# Substitutions in an antibody Fv against a DUF3240 domain-containing protein

The target is a DUF3240 domain-containing protein from Betaproteobacteria: MPDDSPAPGLVLLTLVVPVDLEEALSDLLLRAPDLAGFTVVAAEGHGTSVALVEPAERVRGYARRVYVQTVAQRARADALLAAIRAALPHANLYFWMTPVLAGGRLA

The starting Fv, with heavy (HC) and light (LC) chains each numbered sequentially: VH: QVQLQESGPGLVKPSETLSLTCTVSGFSVSRAFWHWVRQAPGKGLEWLGVINHTGTTSYNTPFTSRLTISVDTSKNQFSLKLSSVTAADTAVYYCARLHRGPLLHWGQGTLVTVSS VL: EIVLTQSPDFQSVTPKEKVTITCRASQSVSFLLHWYQQKPDQSPKLLIKHISELQSGIPSRFSGSGSGTDFTLTINSLEAEDAATYYCQQKLKAPYTFGQGTKLEIK

Here is the predicted structure of the unmutated complex.
Amino acid sequence: MPDDSPAPGLVLLTLVVPVDLEEALSDLLLRAPDLAGFTVVAAEGHGTSVALVEPAERVRGYARRVYVQTVAQRARADALLAAIRAALPHANLYFWMTPVLAGGRLA
Amino acid sequence: QVQLQESGPGLVKPSETLSLTCTVSGFSVSRAFWHWVRQAPGKGLEWLGVINHTGTTSYNTPFTSRLTISVDTSKNQFSLKLSSVTAADTAVYYCARLHRGPLLHWGQGTLVTVSS
Amino acid sequence: EIVLTQSPDFQSVTPKEKVTITCRASQSVSFLLHWYQQKPDQSPKLLIKHISELQSGIPSRFSGSGSGTDFTLTINSLEAEDAATYYCQQKLKAPYTFGQGTKLEIK
Repeated sequence: MPDDSPAPGLVLLTLVVPVDLEEALSDLLLRAPDLAGFTVVAAEGHGTSVALVEPAERVRGYARRVYVQTVAQRARADALLAAIRAALPHANLYFWMTPVLAGGRLA
Repeated sequence: QVQLQESGPGLVKPSETLSLTCTVSGFSVSRAFWHWVRQAPGKGLEWLGVINHTGTTSYNTPFTSRLTISVDTSKNQFSLKLSSVTAADTAVYYCARLHRGPLLHWGQGTLVTVSS
Repeated sequence: EIVLTQSPDFQSVTPKEKVTITCRASQSVSFLLHWYQQKPDQSPKLLIKHISELQSGIPSRFSGSGSGTDFTLTINSLEAEDAATYYCQQKLKAPYTFGQGTKLEIK
């Protein structure tokens, strides 16, 4: 996989967070002073819920998950993942990144 | 300044439902993590559960079948209901707000006695 | 569930002495360990967050240390107003358990 392209620009990092770890992750993100911010999205699945890291839908509507999303340069997103891994080494989190074509304040 | 105040009946009969409300002032109830903690007389603090700004809850294991935490955004309140109570549920009940990790803002606490 | 065990359960102390209270977790809680003070007939009050960060308004005689599973609250020169019960709490993973408490009384 040779690739001399520069690191990708902006990405959207999405973390799928079990409810019991939501506060720990939020605390870690708020302590990351170089992070511009993050958005928390609640989701409820009823049988065919949103994309799930953990397909443990034991109870009707028990597909509750929290998505934590942040837009960042790829290198920062990678560093954030490393920090999360170091601070929460046994957390059962799922993540993905999507390219962001452009982002910023309109004004 | 954020202030929390518990309210509800101080006496509940066994097998009935304990119902408490925490009134929040100085901050929107729709924007944080809201906790309930209790303390039986002479005993330590026991975490009961939390509700976040999206309505997602997490409950302490012994209470998962009996505890409901909910939010009323129109009144800027969040509530606790504990069903099928016994004398073991007699305690001072506190509502609390998470701020950057710990529980920073606490209500004054309200004693609920479960007795016939 | 993560169990926090404090030591000692009770201590009678003389003003101006150094007091040390320990909290041991049944598994690592990373940096997500907080200390609260509760005086008789009062709500708990945050003292120290994230192991060692002193909360605003708390006297500098209080300090915290530790890592992973073993944590210490220290009161360097005890004052009469410090007579209270002290609790550690972990917020790594729900249920967000407290230690059983350490009661300090002044001689």

Nothing here is measured in the lab: both the structures and the effects of the substitutions are computed predictions.

1. LC F31Y is predicted to perform worse than the starting design, our first template. LC Phe31 lies against target Leu28, Arg31 and Ala87. An added hydroxyl may suit this largely nonpolar contact poorly, but the variant has no reliable pose to check that against.

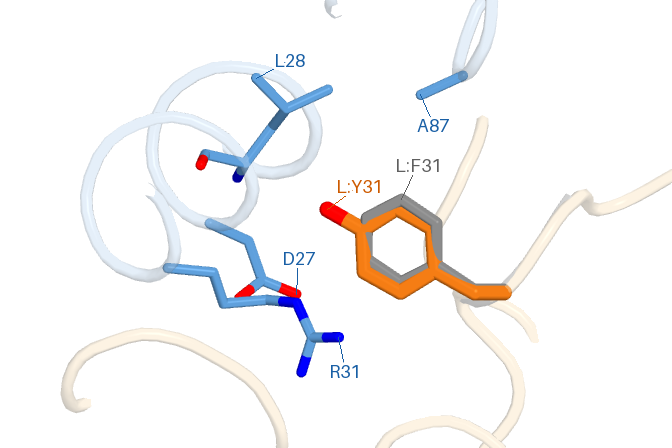
LC F31Y overlaid on the template's pose near target Asp27, Leu28, Arg31 and Ala87, with the old side chain gray, the new one orange and target residues blue. Throughout, dashed lines are the polar contacts of just the one model drawn; some don't hold up in repeat predictions, and the text doesn't count them.

2. HC R100L + LC S30M is expected to make the binder less potent than the template. HC Arg100 only grazes target Asp27 and Leu30, while LC Ser30 hydrogen-bonds to the backbone of target Ala87. The variant cannot be placed confidently; losing either the charge or the hydroxyl could be responsible.

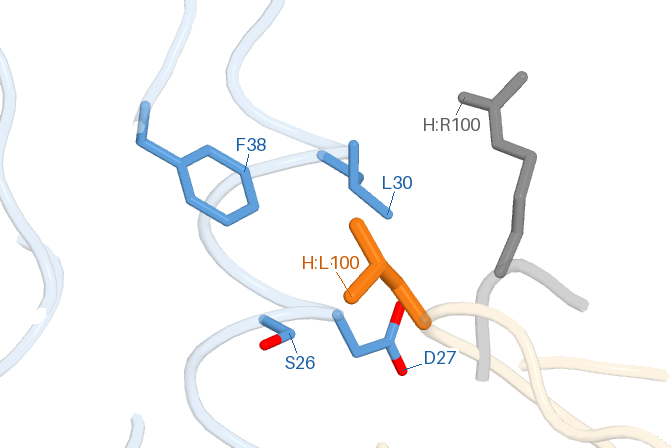
HC R100L overlaid on the template's pose near target Asp27 and Leu30.

3. Following LC Y96R, the Fv is predicted to bind more weakly. LC Tyr96 rests on target Glu23 and hydrogen-bonds to it and to the backbone of target Asp20. Arginine would seem to suit these acids, so perhaps the ring's shape matters more than charge, though the new geometry is uncertain.

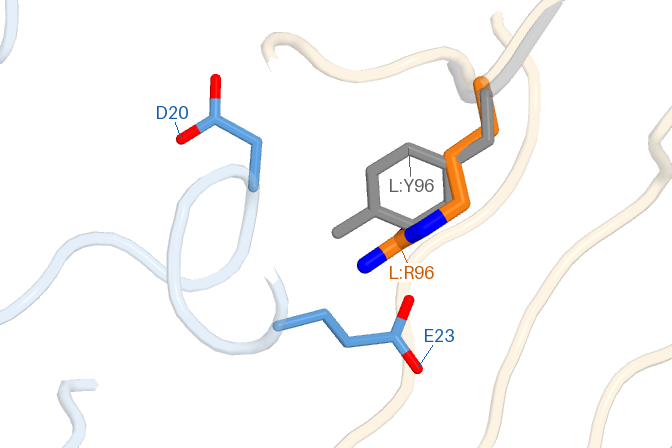
LC Y96R overlaid on the template's pose near target Asp20 and Glu23.

4. Modelled binding after HC G101K is worse than the template's. HC Gly101 makes only glancing contact with target Asp27, and no dependable pose emerges with lysine. The loop may need glycine's flexibility or lack room for a long side chain.

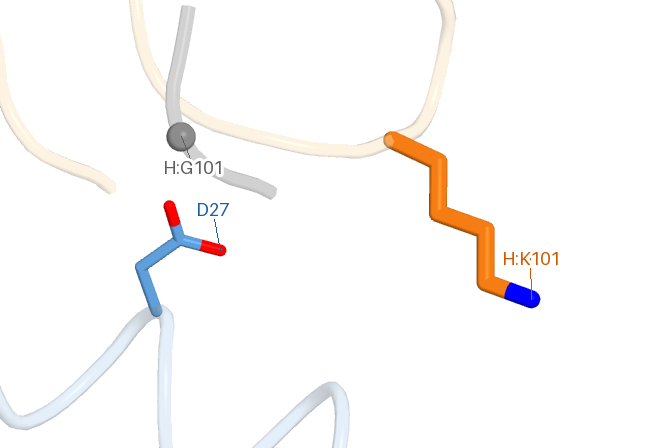
HC G101K overlaid on the template's pose near target Asp27.

5. The HC H35K + LC L92T variant performs worse than the template in the prediction. HC His35 hydrogen-bonds to target Glu23, and LC Leu92 brushes target Asp20, Leu21, Ala24 and Leu88. Disturbing the histidine's bond is a plausible cost, but the new contacts are unresolved and the two effects cannot be separated.

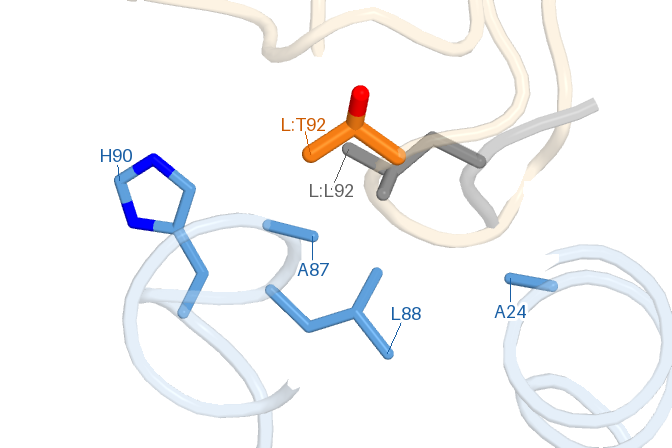
LC L92T with target Ala24, Ala87, Leu88 and His90.

6. HC F33N is expected to make the binder far more potent, and the variant becomes the template. HC Phe33 leans on target Glu22 and Glu23; asparagine stays against Glu23 and hydrogen-bonds to it. Offering that carboxylate a donor in place of a nonpolar ring probably explains the gain. It comes even though HC Asn52 loses its packing against target Glu22 and LC Tyr96 its bond to target Glu23.

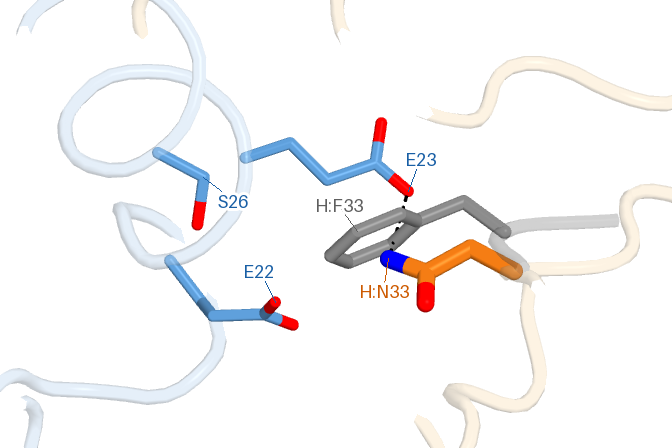
HC F33N with target Glu22, Glu23 and Ser26.

7. Following LC H50S + LC K91N, predicted binding is far weaker. In the template, LC His50 hydrogen-bonds to target Asp27 and Arg31, and LC Lys91 forms a salt bridge with target Glu23. The shorter, neutral replacements probably weaken both attachments, although there is no trustworthy pose to show it.

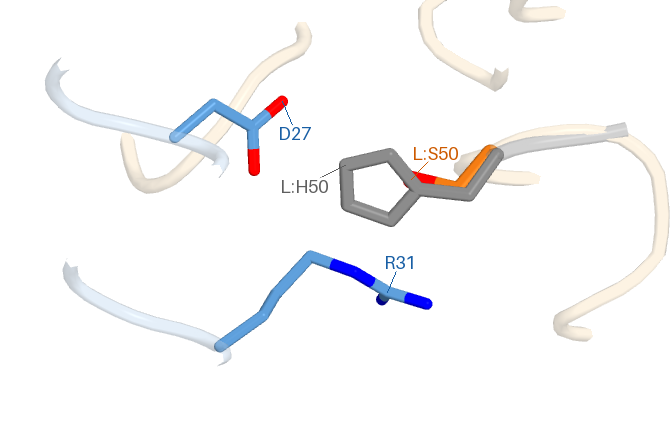
LC H50S overlaid on the template's pose near target Asp27 and Arg31.

8. Computed binding after LC K91R + LC L92F is far worse than the template's. LC Lys91 pairs with target Glu23, and LC Leu92 now sits against target Leu88. The charge is preserved, so extra bulk at these neighbouring positions is a reasonable suspect, but neither new side chain can be placed reliably.

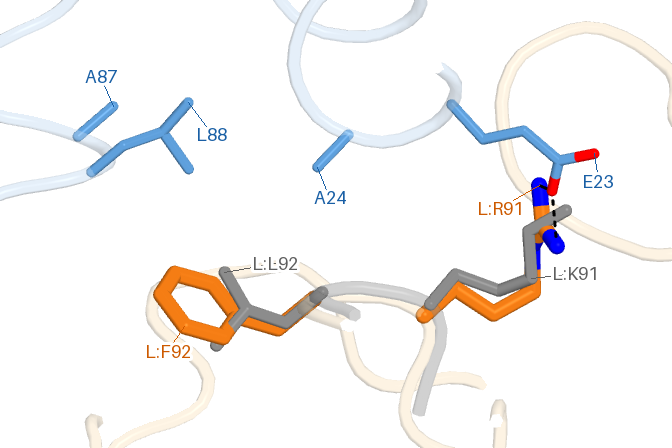
LC K91R + LC L92F with target Glu23, Ala24, Ala87 and Leu88.

9. HC N33Y + LC S30Y is predicted to perform far worse than the template. HC Tyr33 covers target Glu22 and Glu23 but moves the hydrogen bond from Glu23 to Glu22. Where LC Ser30 now just skims target Ala87, tyrosine lies along Ala87, Leu88 and Pro89, and LC Leu92 also picks up target Leu21. Given trial 6, I suspect the large ring and missing Glu23 bond at HC 33, though the pair leaves that unproven.

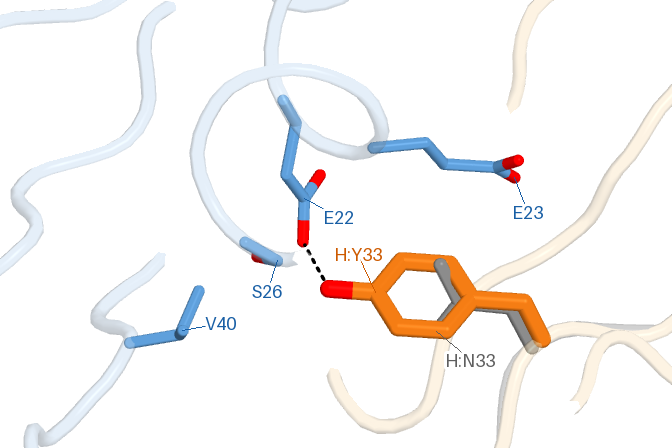
HC N33Y with target Glu22, Glu23, Ser26 and Val40.

10. LC L32N is expected to leave the binder far less potent than the template. LC Leu32 fits against Ala24 and Asp27 on the target helix. The variant's pose is uncertain, but since asparagine is similar in size and polar, lost hydrophobic contact is the likely cause.

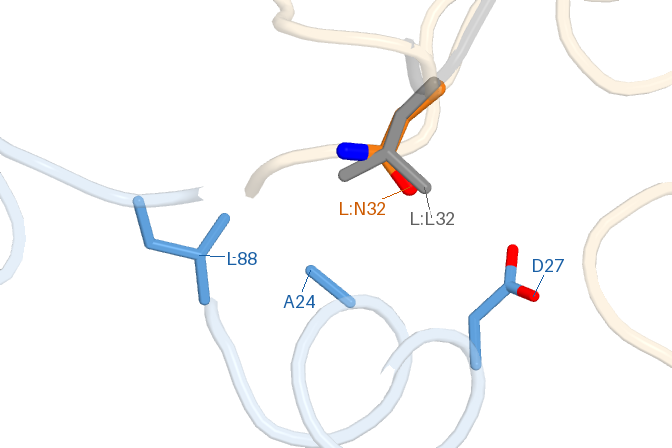
LC L32N overlaid on the template's pose near target Ala24, Asp27 and Leu88.

11. Following HC N33H, the Fv is predicted to bind about as strongly as before, so the template keeps asparagine. Histidine preserves the hydrogen bond to target Glu23, and both it and HC Asn52 gain packing against target Glu22. This supports the idea that the Glu23 bond is what counts here, and that a small ring is acceptable if it supplies one.

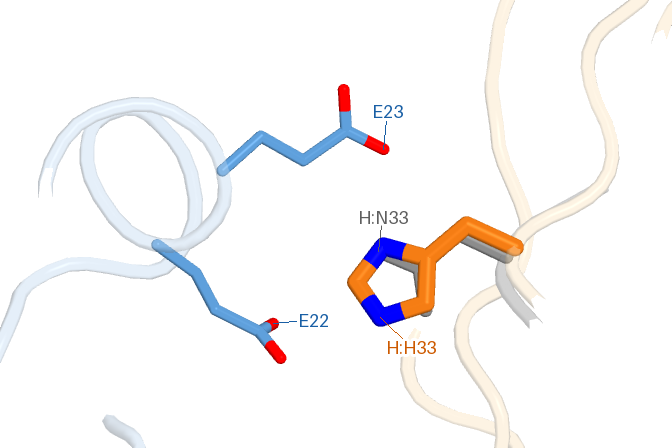
HC N33H with target Glu22 and Glu23.

12. Modelled binding after LC F31M is on par with the template's, and phenylalanine stays. LC Phe31 contacts target Leu28 and Arg31, whereas methionine keeps only Arg31. A flexible nonpolar side chain along that arginine seems to be enough.

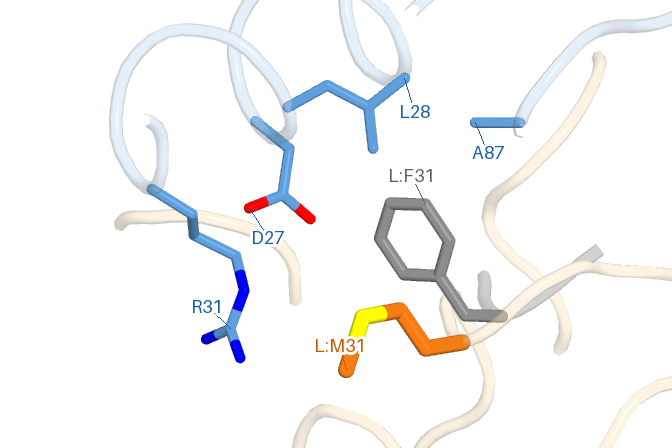
LC F31M with target Asp27, Leu28, Arg31 and Ala87.

13. The HC L98R variant performs about as well as the template in the prediction and is not carried forward. HC Leu98 hardly reaches target Glu23, while arginine lies against it, forms a salt bridge and bonds to its backbone. The cost of burying another charge may cancel the benefit, particularly as LC Lys91 already pairs with this glutamate.

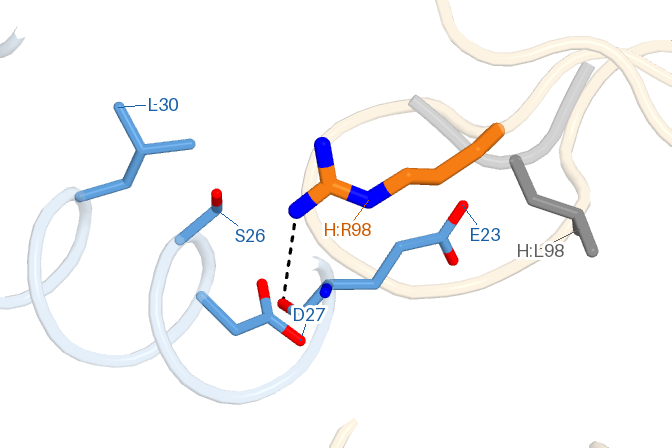
HC L98R with target Glu23, Ser26, Asp27 and Leu30.

14. LC L32F is expected to make the binder more potent, and it joins HC F33N in the template. Phenylalanine retains leucine's contacts with target Ala24 and Asp27 and extends to target Leu88. Together with the asparagine result, this suggests a site that rewards broader hydrophobic coverage.

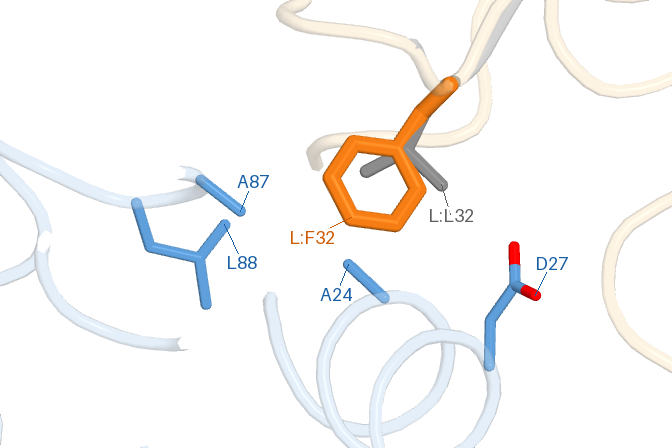
LC L32F with target Ala24, Asp27, Ala87 and Leu88.

15. Following HC T54A + HC S58N, predicted binding is stronger, and both substitutions enter the template. HC Thr54 touches target Val40, whereas alanine settles against target Ala42. HC Ser58 scarcely meets target Val19, but asparagine packs there and hydrogen-bonds to target Asp20. Between them, HC Thr56 shifts from target Val19 to Val66. The gain could come from the new bond, a better seating of the loop on the target's strands, or both.

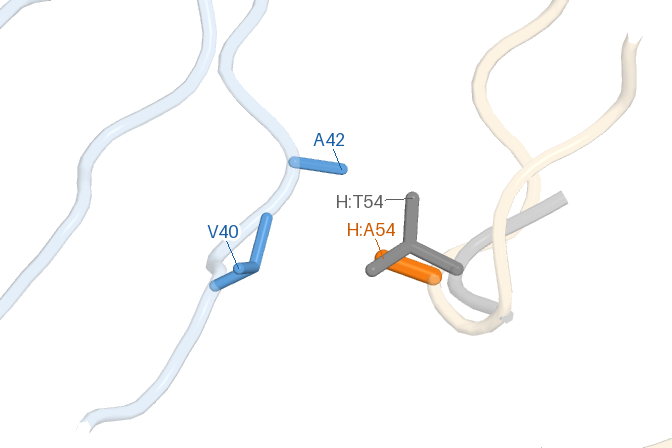
HC T54A with target Val40 and Ala42.

16. Computed binding after LC H50Y is worse than the template's. LC His50 hydrogen-bonds to both target Asp27 and Arg31; tyrosine touches both but bonds only to Asp27. LC Phe31 also loses target Arg31, while LC Phe32 gains target Leu28. The compact imidazole, able to donate and accept at once, seems better suited to bridging these opposite charges.

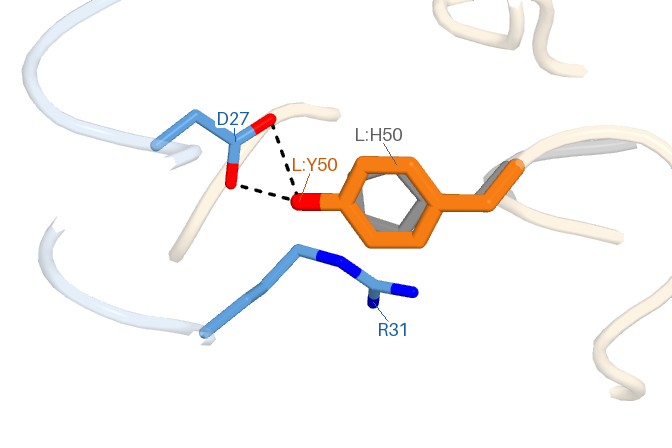
LC H50Y with target Asp27 and Arg31.

17. LC F31Q + LC H50Q is predicted to perform worse than the template. The packing of LC Phe31 against target Leu28, Arg31 and Ala87 dwindles to faint contact with Leu28 and Ala87. LC Gln50 keeps the hydrogen bond to target Asp27 but loses the one to Arg31. New contacts from LC Phe32 to target Leu28 and Ala87, and from HC Thr56 to target Val19, do not compensate. A looser hold on target Arg31 may again be the cost, through either substitution.

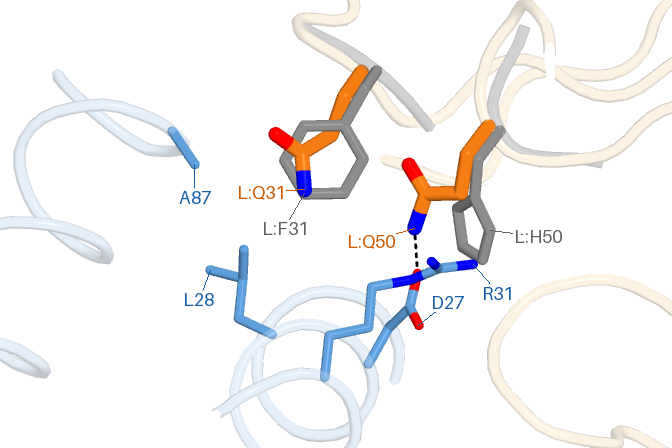
LC F31Q + LC H50Q with target Asp27, Leu28, Arg31 and Ala87.

18. LC A94K is expected to make the binder less potent than the template. Lysine keeps alanine's packing and backbone hydrogen bond with target Asp20, adds a bond to the backbone of target Val19 and reaches target Glu23, to which LC Tyr96 bonds again. However, HC Asn58 loses its bond to target Asp20 and HC Thr56 leaves target Val66. The long side chain may be unsettling the arrangement gained in trial 15.

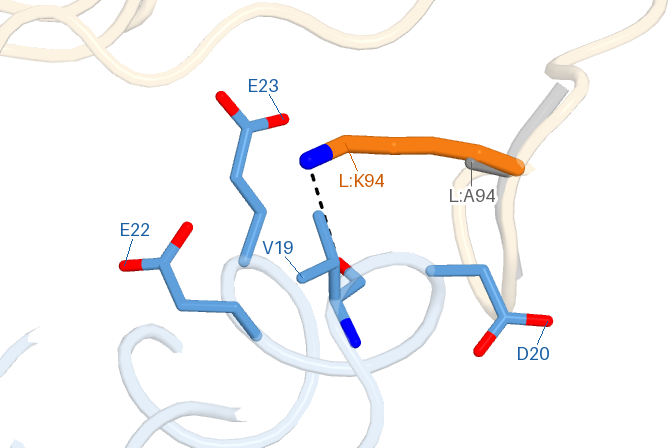
LC A94K with target Val19, Asp20, Glu22 and Glu23.

The best design carries HC F33N + HC T54A + HC S58N + LC L32F and is predicted, with a confidently modelled interface, to bind far better than the start: VH: QVQLQESGPGLVKPSETLSLTCTVSGFSVSRANWHWVRQAPGKGLEWLGVINHAGTTNYNTPFTSRLTISVDTSKNQFSLKLSSVTAADTAVYYCARLHRGPLLHWGQGTLVTVSS VL: EIVLTQSPDFQSVTPKEKVTITCRASQSVSFFLHWYQQKPDQSPKLLIKHISELQSGIPSRFSGSGSGTDFTLTINSLEAEDAATYYCQQKLKAPYTFGQGTKLEIK

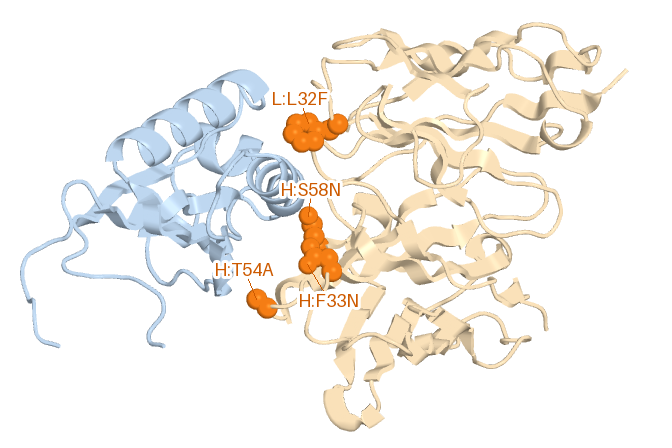
The final complex, with the target pale blue, the binder pale orange and side chains that differ from the start as orange spheres.

The predictions favor a polar surround for target Glu23: a compact donor, asparagine or histidine, at HC 33, alongside HC His35, LC Lys91 and the ring of LC Tyr96. Farther along the helix, they favor LC His50 bridging target Asp27 and Arg31, phenylalanine or methionine at LC 31, and phenylalanine at LC 32 spanning target Ala24 and Leu88. HC Ala54 and Asn58 are favored as a pair, facing target Ala42, Val19 and Asp20, with a small LC Ala94 nearby.

They argue against a nonpolar ring at HC 33, polar replacements at LC 31 and 32, and giving up the hydrogen bond from LC 50 to target Arg31. Although the site is acidic, none of the variants introducing lysine or arginine improves predicted binding, even where it adds contacts.